An arginine on a β-strand was the most distinctive residue of this site, offering a binder both a backbone to pair with and a positive charge. It lay beside a partly hydrophobic helical surface on the target, a halobacterial output domain-containing protein from Natronoarchaeum.

The target sequence was: MSDGSDDRDTGRRFTFDPDEQPSTVVTEAVAEVRDLEQDELPPLYDAIDGDRLDDVVRSDDPLPAGEPVRVRFRYAGCEITVTSHGAITVSEVDSDDDR

The starting binder was this nanobody: QVQLVESGGGLVQAGGSLRLSCAVSGRNFRIYGMGWFRQAPGKEREFVAGINWDDGSTYVADSAKGRFTISRDNAKNSVYLQMDSLKPEDTALYYCAATVITLFGNNDAVVSRDYWGQGTQVTVSS

The two are predicted to dock like this:
Amino acid sequence: MSDGSDDRDTGRRFTFDPDEQPSTVVTEAVAEVRDLEQDELPPLYDAIDGDRLDDVVRSDDPLPAGEPVRVRFRYAGCEITVTSHGAITVSEVDSDDDR
Amino acid sequence: QVQLVESGGGLVQAGGSLRLSCAVSGRNFRIYGMGWFRQAPGKEREFVAGINWDDGSTYVADSAKGRFTISRDNAKNSVYLQMDSLKPEDTALYYCAATVITLFGNNDAVVSRDYWGQGTQVTVSS
Repeated sequence: MSDGSDDRDTGRRFTFDPDEQPSTVVTEAVAEVRDLEQDELPPLYDAIDGDRLDDVVRSDDPLPAGEPVRVRFRYAGCEITVTSHGAITVSEVDSDDDR
Repeated sequence: QVQLVESGGGLVQAGGSLRLSCAVSGRNFRIYGMGWFRQAPGKEREFVAGINWDDGSTYVADSAKGRFTISRDNAKNSVYLQMDSLKPEDTALYYCAATVITLFGNNDAVVSRDYWGQGTQVTVSS
């Protein structure tokens, strides 16, 4: 179970405040990890619906069921995990099983 | 809806054994992992044992190593905690927990959530 250990910290960690949109912070974080300008990244929508990501991560089902919420996806050559407690992890993806 | 159903708690003499069971029910989900936590009166909840659903690997907290064994039944979406050589210090409310994965929309994204049971009491008398 994930509760007995930290997630493996193989990537760079970012955070979002309660009044920030997770989707916006994701694009900023990926740009920093890839050392690119944001306008050099592909549109986030090609990988995930950003508005829906924001809704799922910031809204809860009744407690205690279903918390914490974590969304994991790939975007712009990175693997990204966004959590409802405000953490974003970005790791560059190795291409050893890429086709 | 995903639900966890726990059973197996009770009153037992020190040195005795109990077996806890927990089943996940619902539709359109996959289990990532399951485990057991416990909370004694006046103490914080602590991890006891867990099992990864992909490869069946297990982890048991130091306080329970050699005495507790976690196992699973994939066909029943169930996890079990065999508790042997019980001590009065093991007295607690034992909670089953599961990390469950669902798909996020039409892409490869996944959502994971942790679900908890309501707990089953284990009481070990000296």

All structures and binding effects here were computed, so experiments might show something different. Residues are numbered sequentially along each chain, not by an antibody convention.

The starting nanobody met the target through CDR3. Its V110 and S112 formed backbone hydrogen bonds with target R72 and R70, as neighbouring strands do, and its D114 formed a salt bridge with R70, the arginine introduced above. Binder A109 and V111 rested against target F73 and V71, while binder F104 sat among target I48, R52, L53, V56 and V71. Binder N107 hydrogen-bonded to the backbone of target A47, and binder R113 and Y115 lay near target G66. Each mutant was compared with the parent sequence, meaning the best design up to that point.

The predicted effect of S112A, R113F and D114N together on binding was strongly negative. In the parent sequence, S112 and D114 held target R70 by its backbone and side chain, and R113 touched target G66 and V69. The mutant could not be placed reliably on the target. Alanine can still pair through its backbone, but asparagine cannot form a salt bridge, and phenylalanine replaces a flexible, charged chain with a ring. Their separate costs could not be told apart.

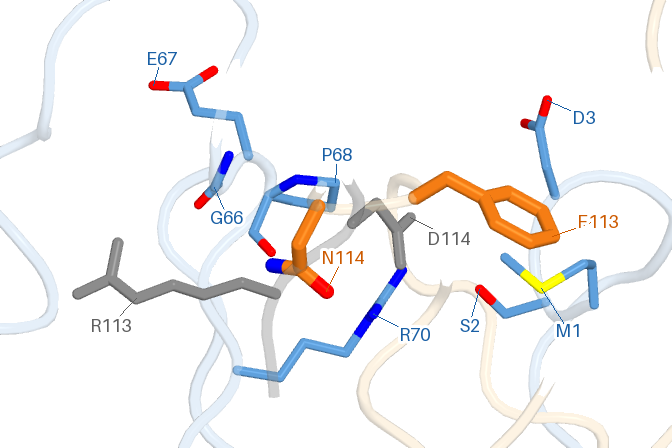
D114N and R113F are overlaid on the parent's pose near target G66, E67, P68 and R70, with old side chains gray, new ones orange and target residues blue. Only one of the repeated predictions is pictured each time, with dashes for its possible hydrogen bonds; some don't hold up in repeat predictions, and the text doesn't count them.

The N52R mutant was predicted to be a weaker binder than the parent sequence. Binder N52, in CDR2, had no lasting contact with the target, and the mutant had no dependable binding geometry, so the contacts did not explain the loss.

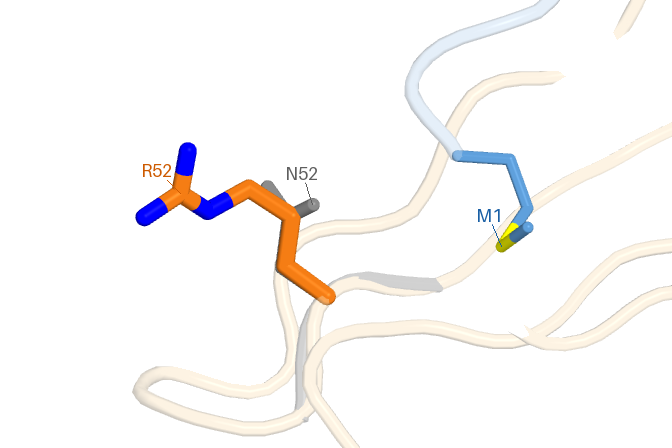
Binder mutation N52R is overlaid on the parent's pose near target M1.

With F104Y and D114Y in place, predicted binding fell sharply. F104 had occupied the largely hydrophobic patch around target I48, L53 and V56, and D114 had paired with target R70. The mutant's position was uncertain. Burying a tyrosine hydroxyl could have been costly, as could losing the salt bridge.

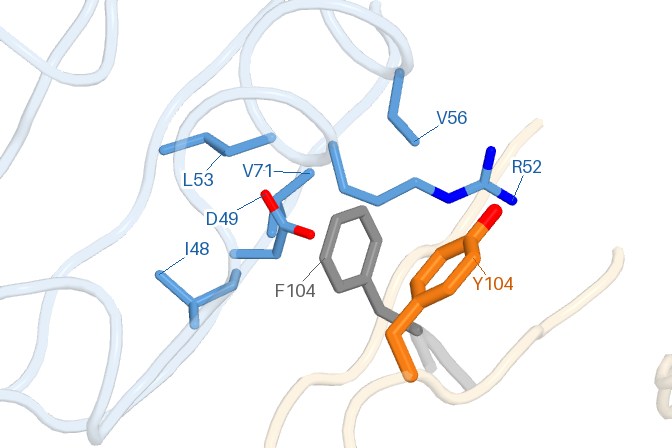
F104Y is shown among target I48, D49, R52, L53, V56 and V71.

When R113H was made, the binder was expected to bind far worse. Arginine had lain against target G66 and V69, whereas no trustworthy arrangement emerged for histidine. This single mutation showed that the position mattered, perhaps because a short, mostly neutral ring has neither the reach nor the charge of arginine.

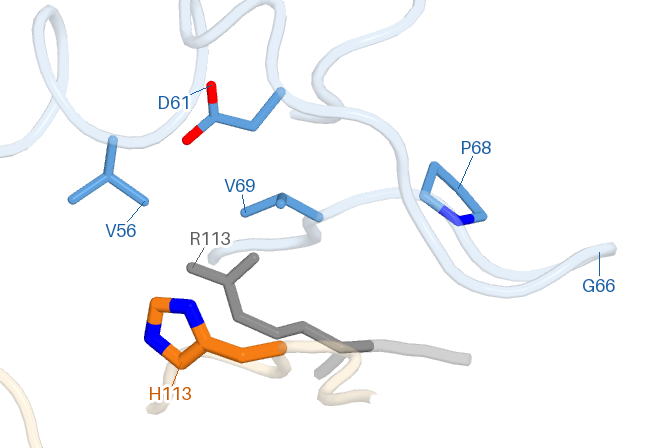
R113H is shown with target V56, D61, G66, P68 and V69.

Making A98F and R113F sent computed binding down steeply. A98, at the base of CDR3, had no steady target contact, while R113 had touched target G66 and V69. The mutant's contacts could not be assigned. A bulky residue at 98 might have disturbed the loop, although losing the arginine could have been enough.

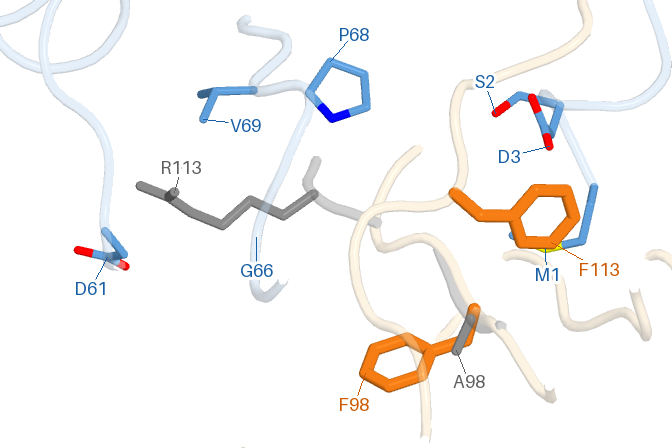
A98F and R113F are overlaid on the parent's pose, with target M1, S2, D3, G66 and V69 among the residues drawn.

Once mutated by N107P, the binder was predicted to bind less strongly. N107 had hydrogen-bonded to the backbone of target A47, and the mutant found no clear placement. Proline cannot donate a hydrogen bond and also restricts the backbone, so either property might have hurt.

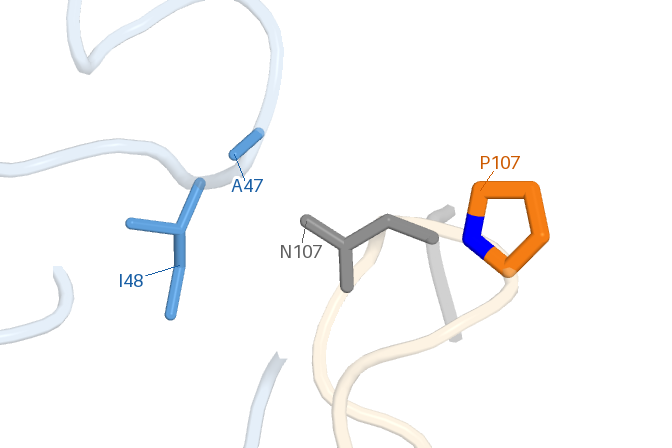
N107P is shown beside target A47 and I48.

The modelled effect of A97Y with S112E was negative. A97 had made no regular contact, S112 had paired with the backbone of target R70, and the mutant complex was too uncertain to read. Tyrosine might have crowded the base of CDR3, but the pair gave no verdict on either mutation alone.

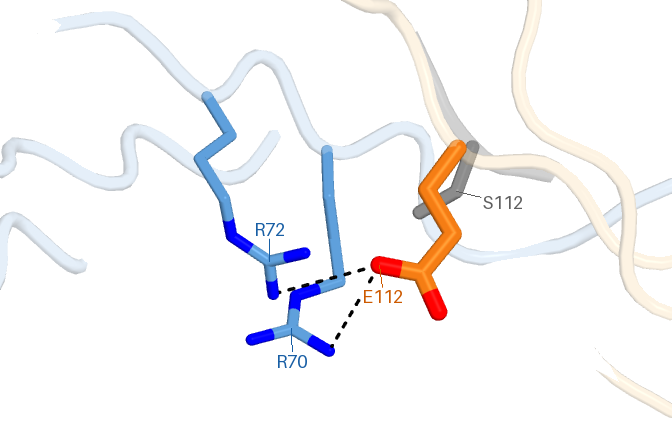
S112E is shown with target R70 and R72.

The N106K mutant was a stronger predicted binder than the parent sequence and took its place. N106 had no persistent contact, whereas lysine hydrogen-bonded to the backbone of target Y45. Neighbouring binder N107 also gained a bond to the backbone of target D46. The longer side chain probably helped secure this part of CDR3 against the helix, and its positive charge may have suited the acidic D46 nearby.

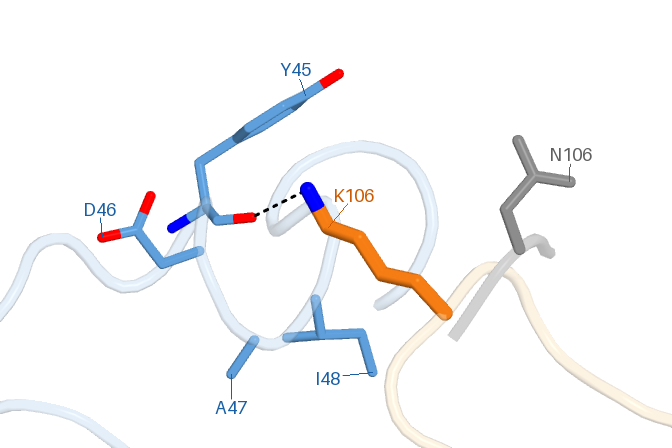
N106K is shown beside target Y45, D46, A47 and I48.

With N107L added to this new parent sequence, computed binding fell a long way. Asparagine had bonded to the backbone of target D46, and the leucine mutant could not be positioned with confidence. Leucine is similar in size but has no polar group. Together with the proline result, this suggested that the position needed a side chain able to hydrogen-bond.

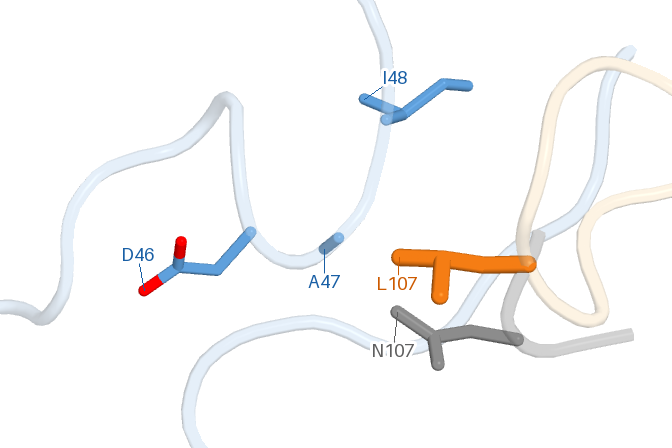
N107L is shown beside target D46, A47 and I48.

When N107L and A109D were made together, the binder was again expected to bind far worse. These positions had contacted target D46 and F73 respectively, and no reliable complex was found after the change. Aspartate is a poor partner for an aromatic face, but N107L had already been damaging alone, so the contribution of A109D remained unknown.

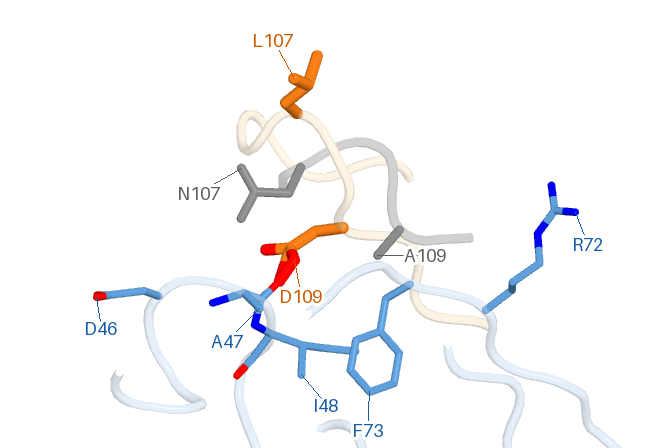
N107L and A109D are shown with target D46, A47, I48, R72 and F73.

Making A109H alone drove predicted binding down heavily. The alanine had fitted against target F73, while the histidine mutant had no well-defined placement. The likeliest reading was that this spot had little room for a larger, more polar side chain.

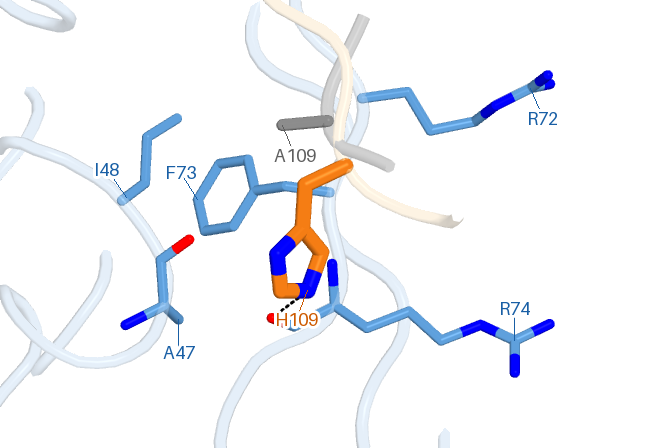
A109H is shown with target A47, I48, R72, F73 and R74.

Mutated by V110T, S112E and D114E, the binder was predicted to bind more strongly, and all three mutations were carried forward. T110 kept the backbone bond to target R72, though it lost valine's packing against that residue. E112 kept the backbone bond to target R70 and added a salt bridge to it. D114 had by now been only grazing target G66, E67 and P68, and the longer E114 rested against E67.

Both new glutamates lay close to the like charge of target E67, a cost that the new salt bridge may have outweighed. No mutation was isolated, but the result hinted that A97Y, or the different background, had been the problem in the earlier mutant containing S112E.

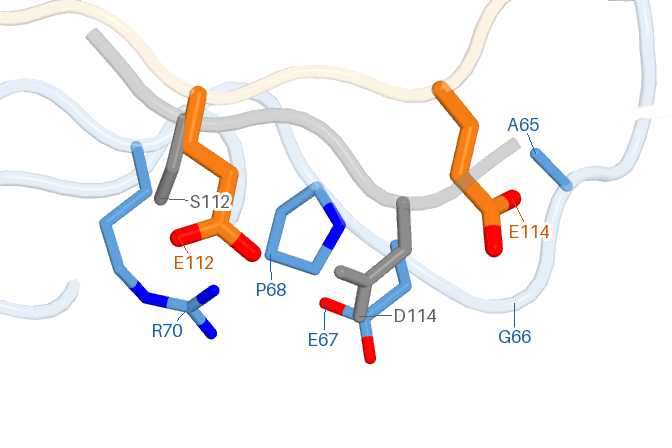
S112E and D114E are shown with target A65, G66, E67, P68 and R70.

The predicted effect of G33L with N52R was positive, and both entered the parent sequence. In CDR1, G33 had lacked a stable contact, whereas leucine reached target M1, a reasonable hydrophobic pairing. Binder position 52 had no steady partner before or after. Since N52R alone had been unfavourable earlier, either leucine supplied the gain or the arginine behaved differently in its new surroundings.

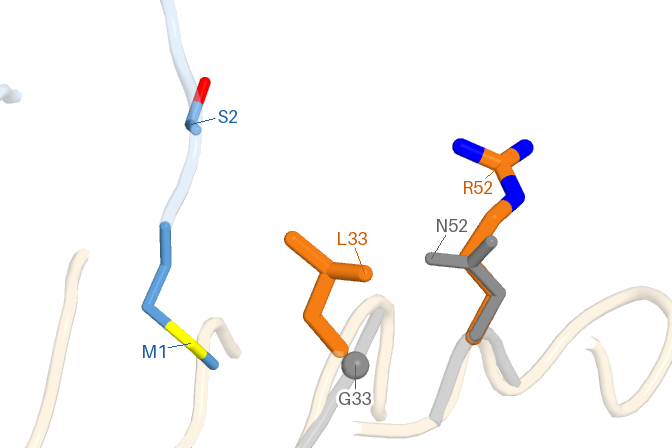
Binder mutations G33L and N52R are shown near target M1 and S2, with the old binder overlaid on the new pose.

The mutant carrying L33V, F104W and R113P was a far weaker predicted binder than the parent sequence. L33 had touched target M1, F104 had filled the patch around target L53, and R113 had lain against target V69. No convincing placement remained. A shorter side chain, a larger ring and a proline beside the paired strand could each have contributed.

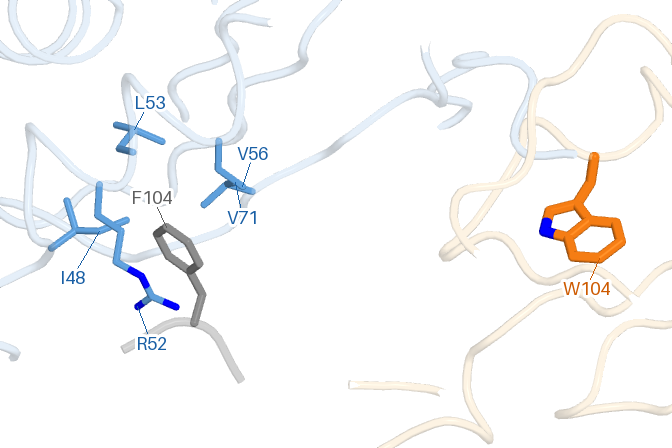
F104W is overlaid on the parent's pose among target I48, R52, L53, V56 and V71.

With K106D and R113N in place, modelled binding fell greatly. Aspartate lost the lysine's hydrogen bond to target Y45, and binder N107 lost its bond to target D46, undoing what had come with N106K. A carboxylate cannot donate to a backbone carbonyl and may also have been repelled by D46. Meanwhile N113 only brushed target L63, P68, V69 and R70, where arginine had sat against V69. Either mutation could have accounted for much of the loss.

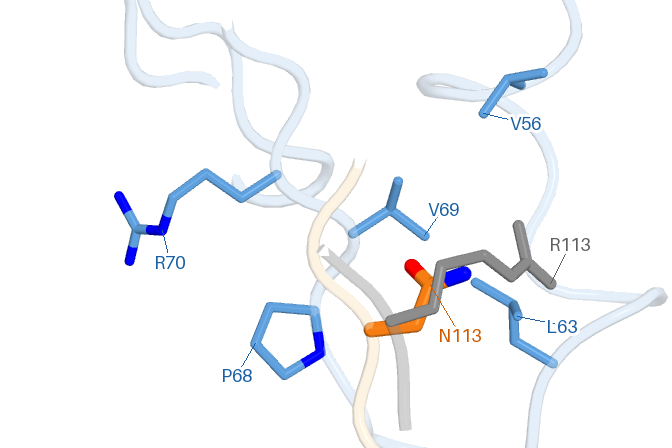
R113N is shown with target V56, L63, P68, V69 and R70.

When F104W was made alone, the binder was expected to bind far worse. Tryptophan touched the same target residues as phenylalanine, namely I48, R52, L53, V56 and V71, so the contacts alone did not explain the result. The larger ring presumably fitted less well, since having the same neighbours does not guarantee equally good packing.

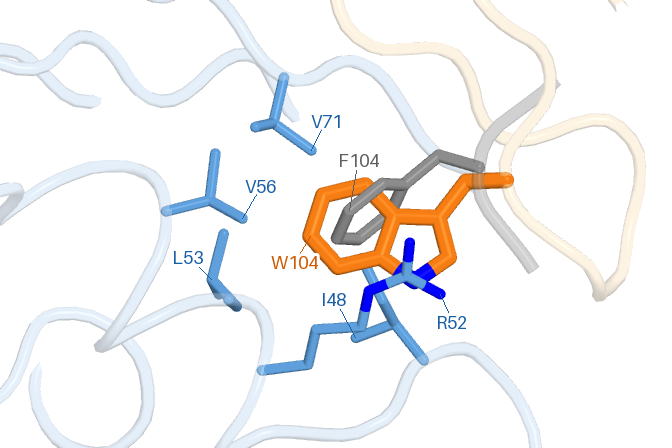
F104W is shown among target I48, R52, L53, V56 and V71.

Making L103P sent predicted binding up, and the mutation was kept. Neither leucine nor proline had a sustained contact with the target, so the cause was probably indirect. Proline may have stiffened CDR3 in a shape that presented the adjacent F104 to the target.

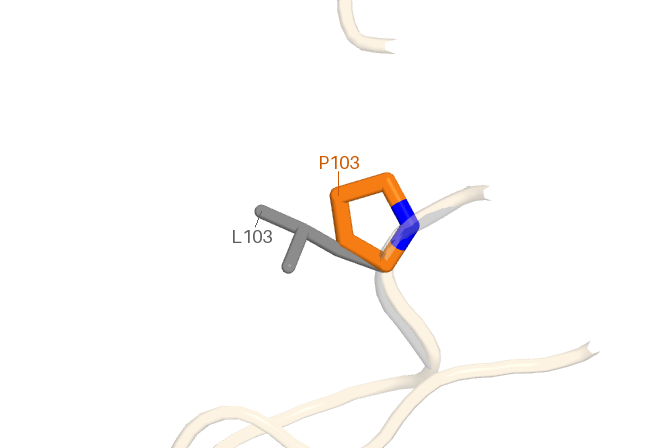
L103P is shown with no target residue close enough to be drawn.

This mutant was the best design overall, predicted to bind far better than the starting nanobody and modelled with a confident interface. It carried G33L, N52R, L103P, N106K, V110T, S112E and D114E.

Its sequence was: QVQLVESGGGLVQAGGSLRLSCAVSGRNFRIYLMGWFRQAPGKEREFVAGIRWDDGSTYVADSAKGRFTISRDNAKNSVYLQMDSLKPEDTALYYCAATVITPFGKNDATVEREYWGQGTQVTVSS

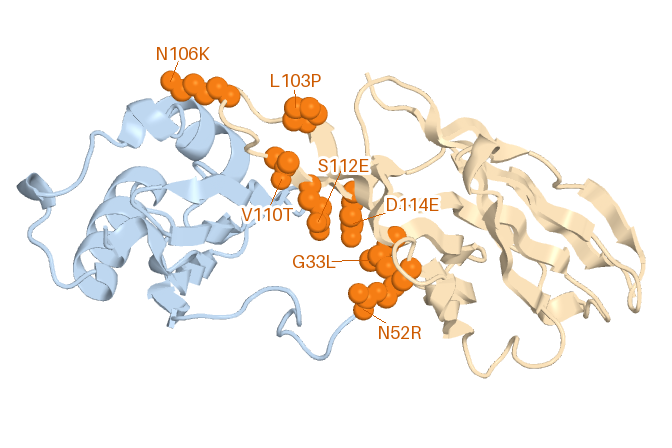
The whole final complex is shown with the target pale blue, the binder pale orange and the side chains that differ from the start as orange spheres.

The predictions favoured a CDR3 that engaged the target's helical surface and strand together. On the helical side, they preferred phenylalanine at binder position 104 for the hydrophobic patch, with proline before it. They also preferred hydrogen-bond donors, lysine at 106 and asparagine at 107, for the backbone of target Y45, D46 and A47.

Along the strand, the favoured binder placed a small A109 against target F73 and V111 against target V71, while T110 and E112 paired with the backbone of target R72 and R70. Complementary charges surrounded this core in the final model: binder E112 formed salt bridges with target R8 and R70, binder R113 with target E67, and binder R52 with target D7. Binder Y32 hydrogen-bonded to target R8 and binder E114 rested on target P68, although neither was tested alone.

The clearest changes to avoid, according to the predictions, were tryptophan at binder position 104, leucine or proline at 107, and histidine at 109 or 113. Every mutant that gave up R113 fared far worse, while tyrosine at 104 and aspartate at 106 or 109 were tried only in combinations and remained suspect on that weaker evidence.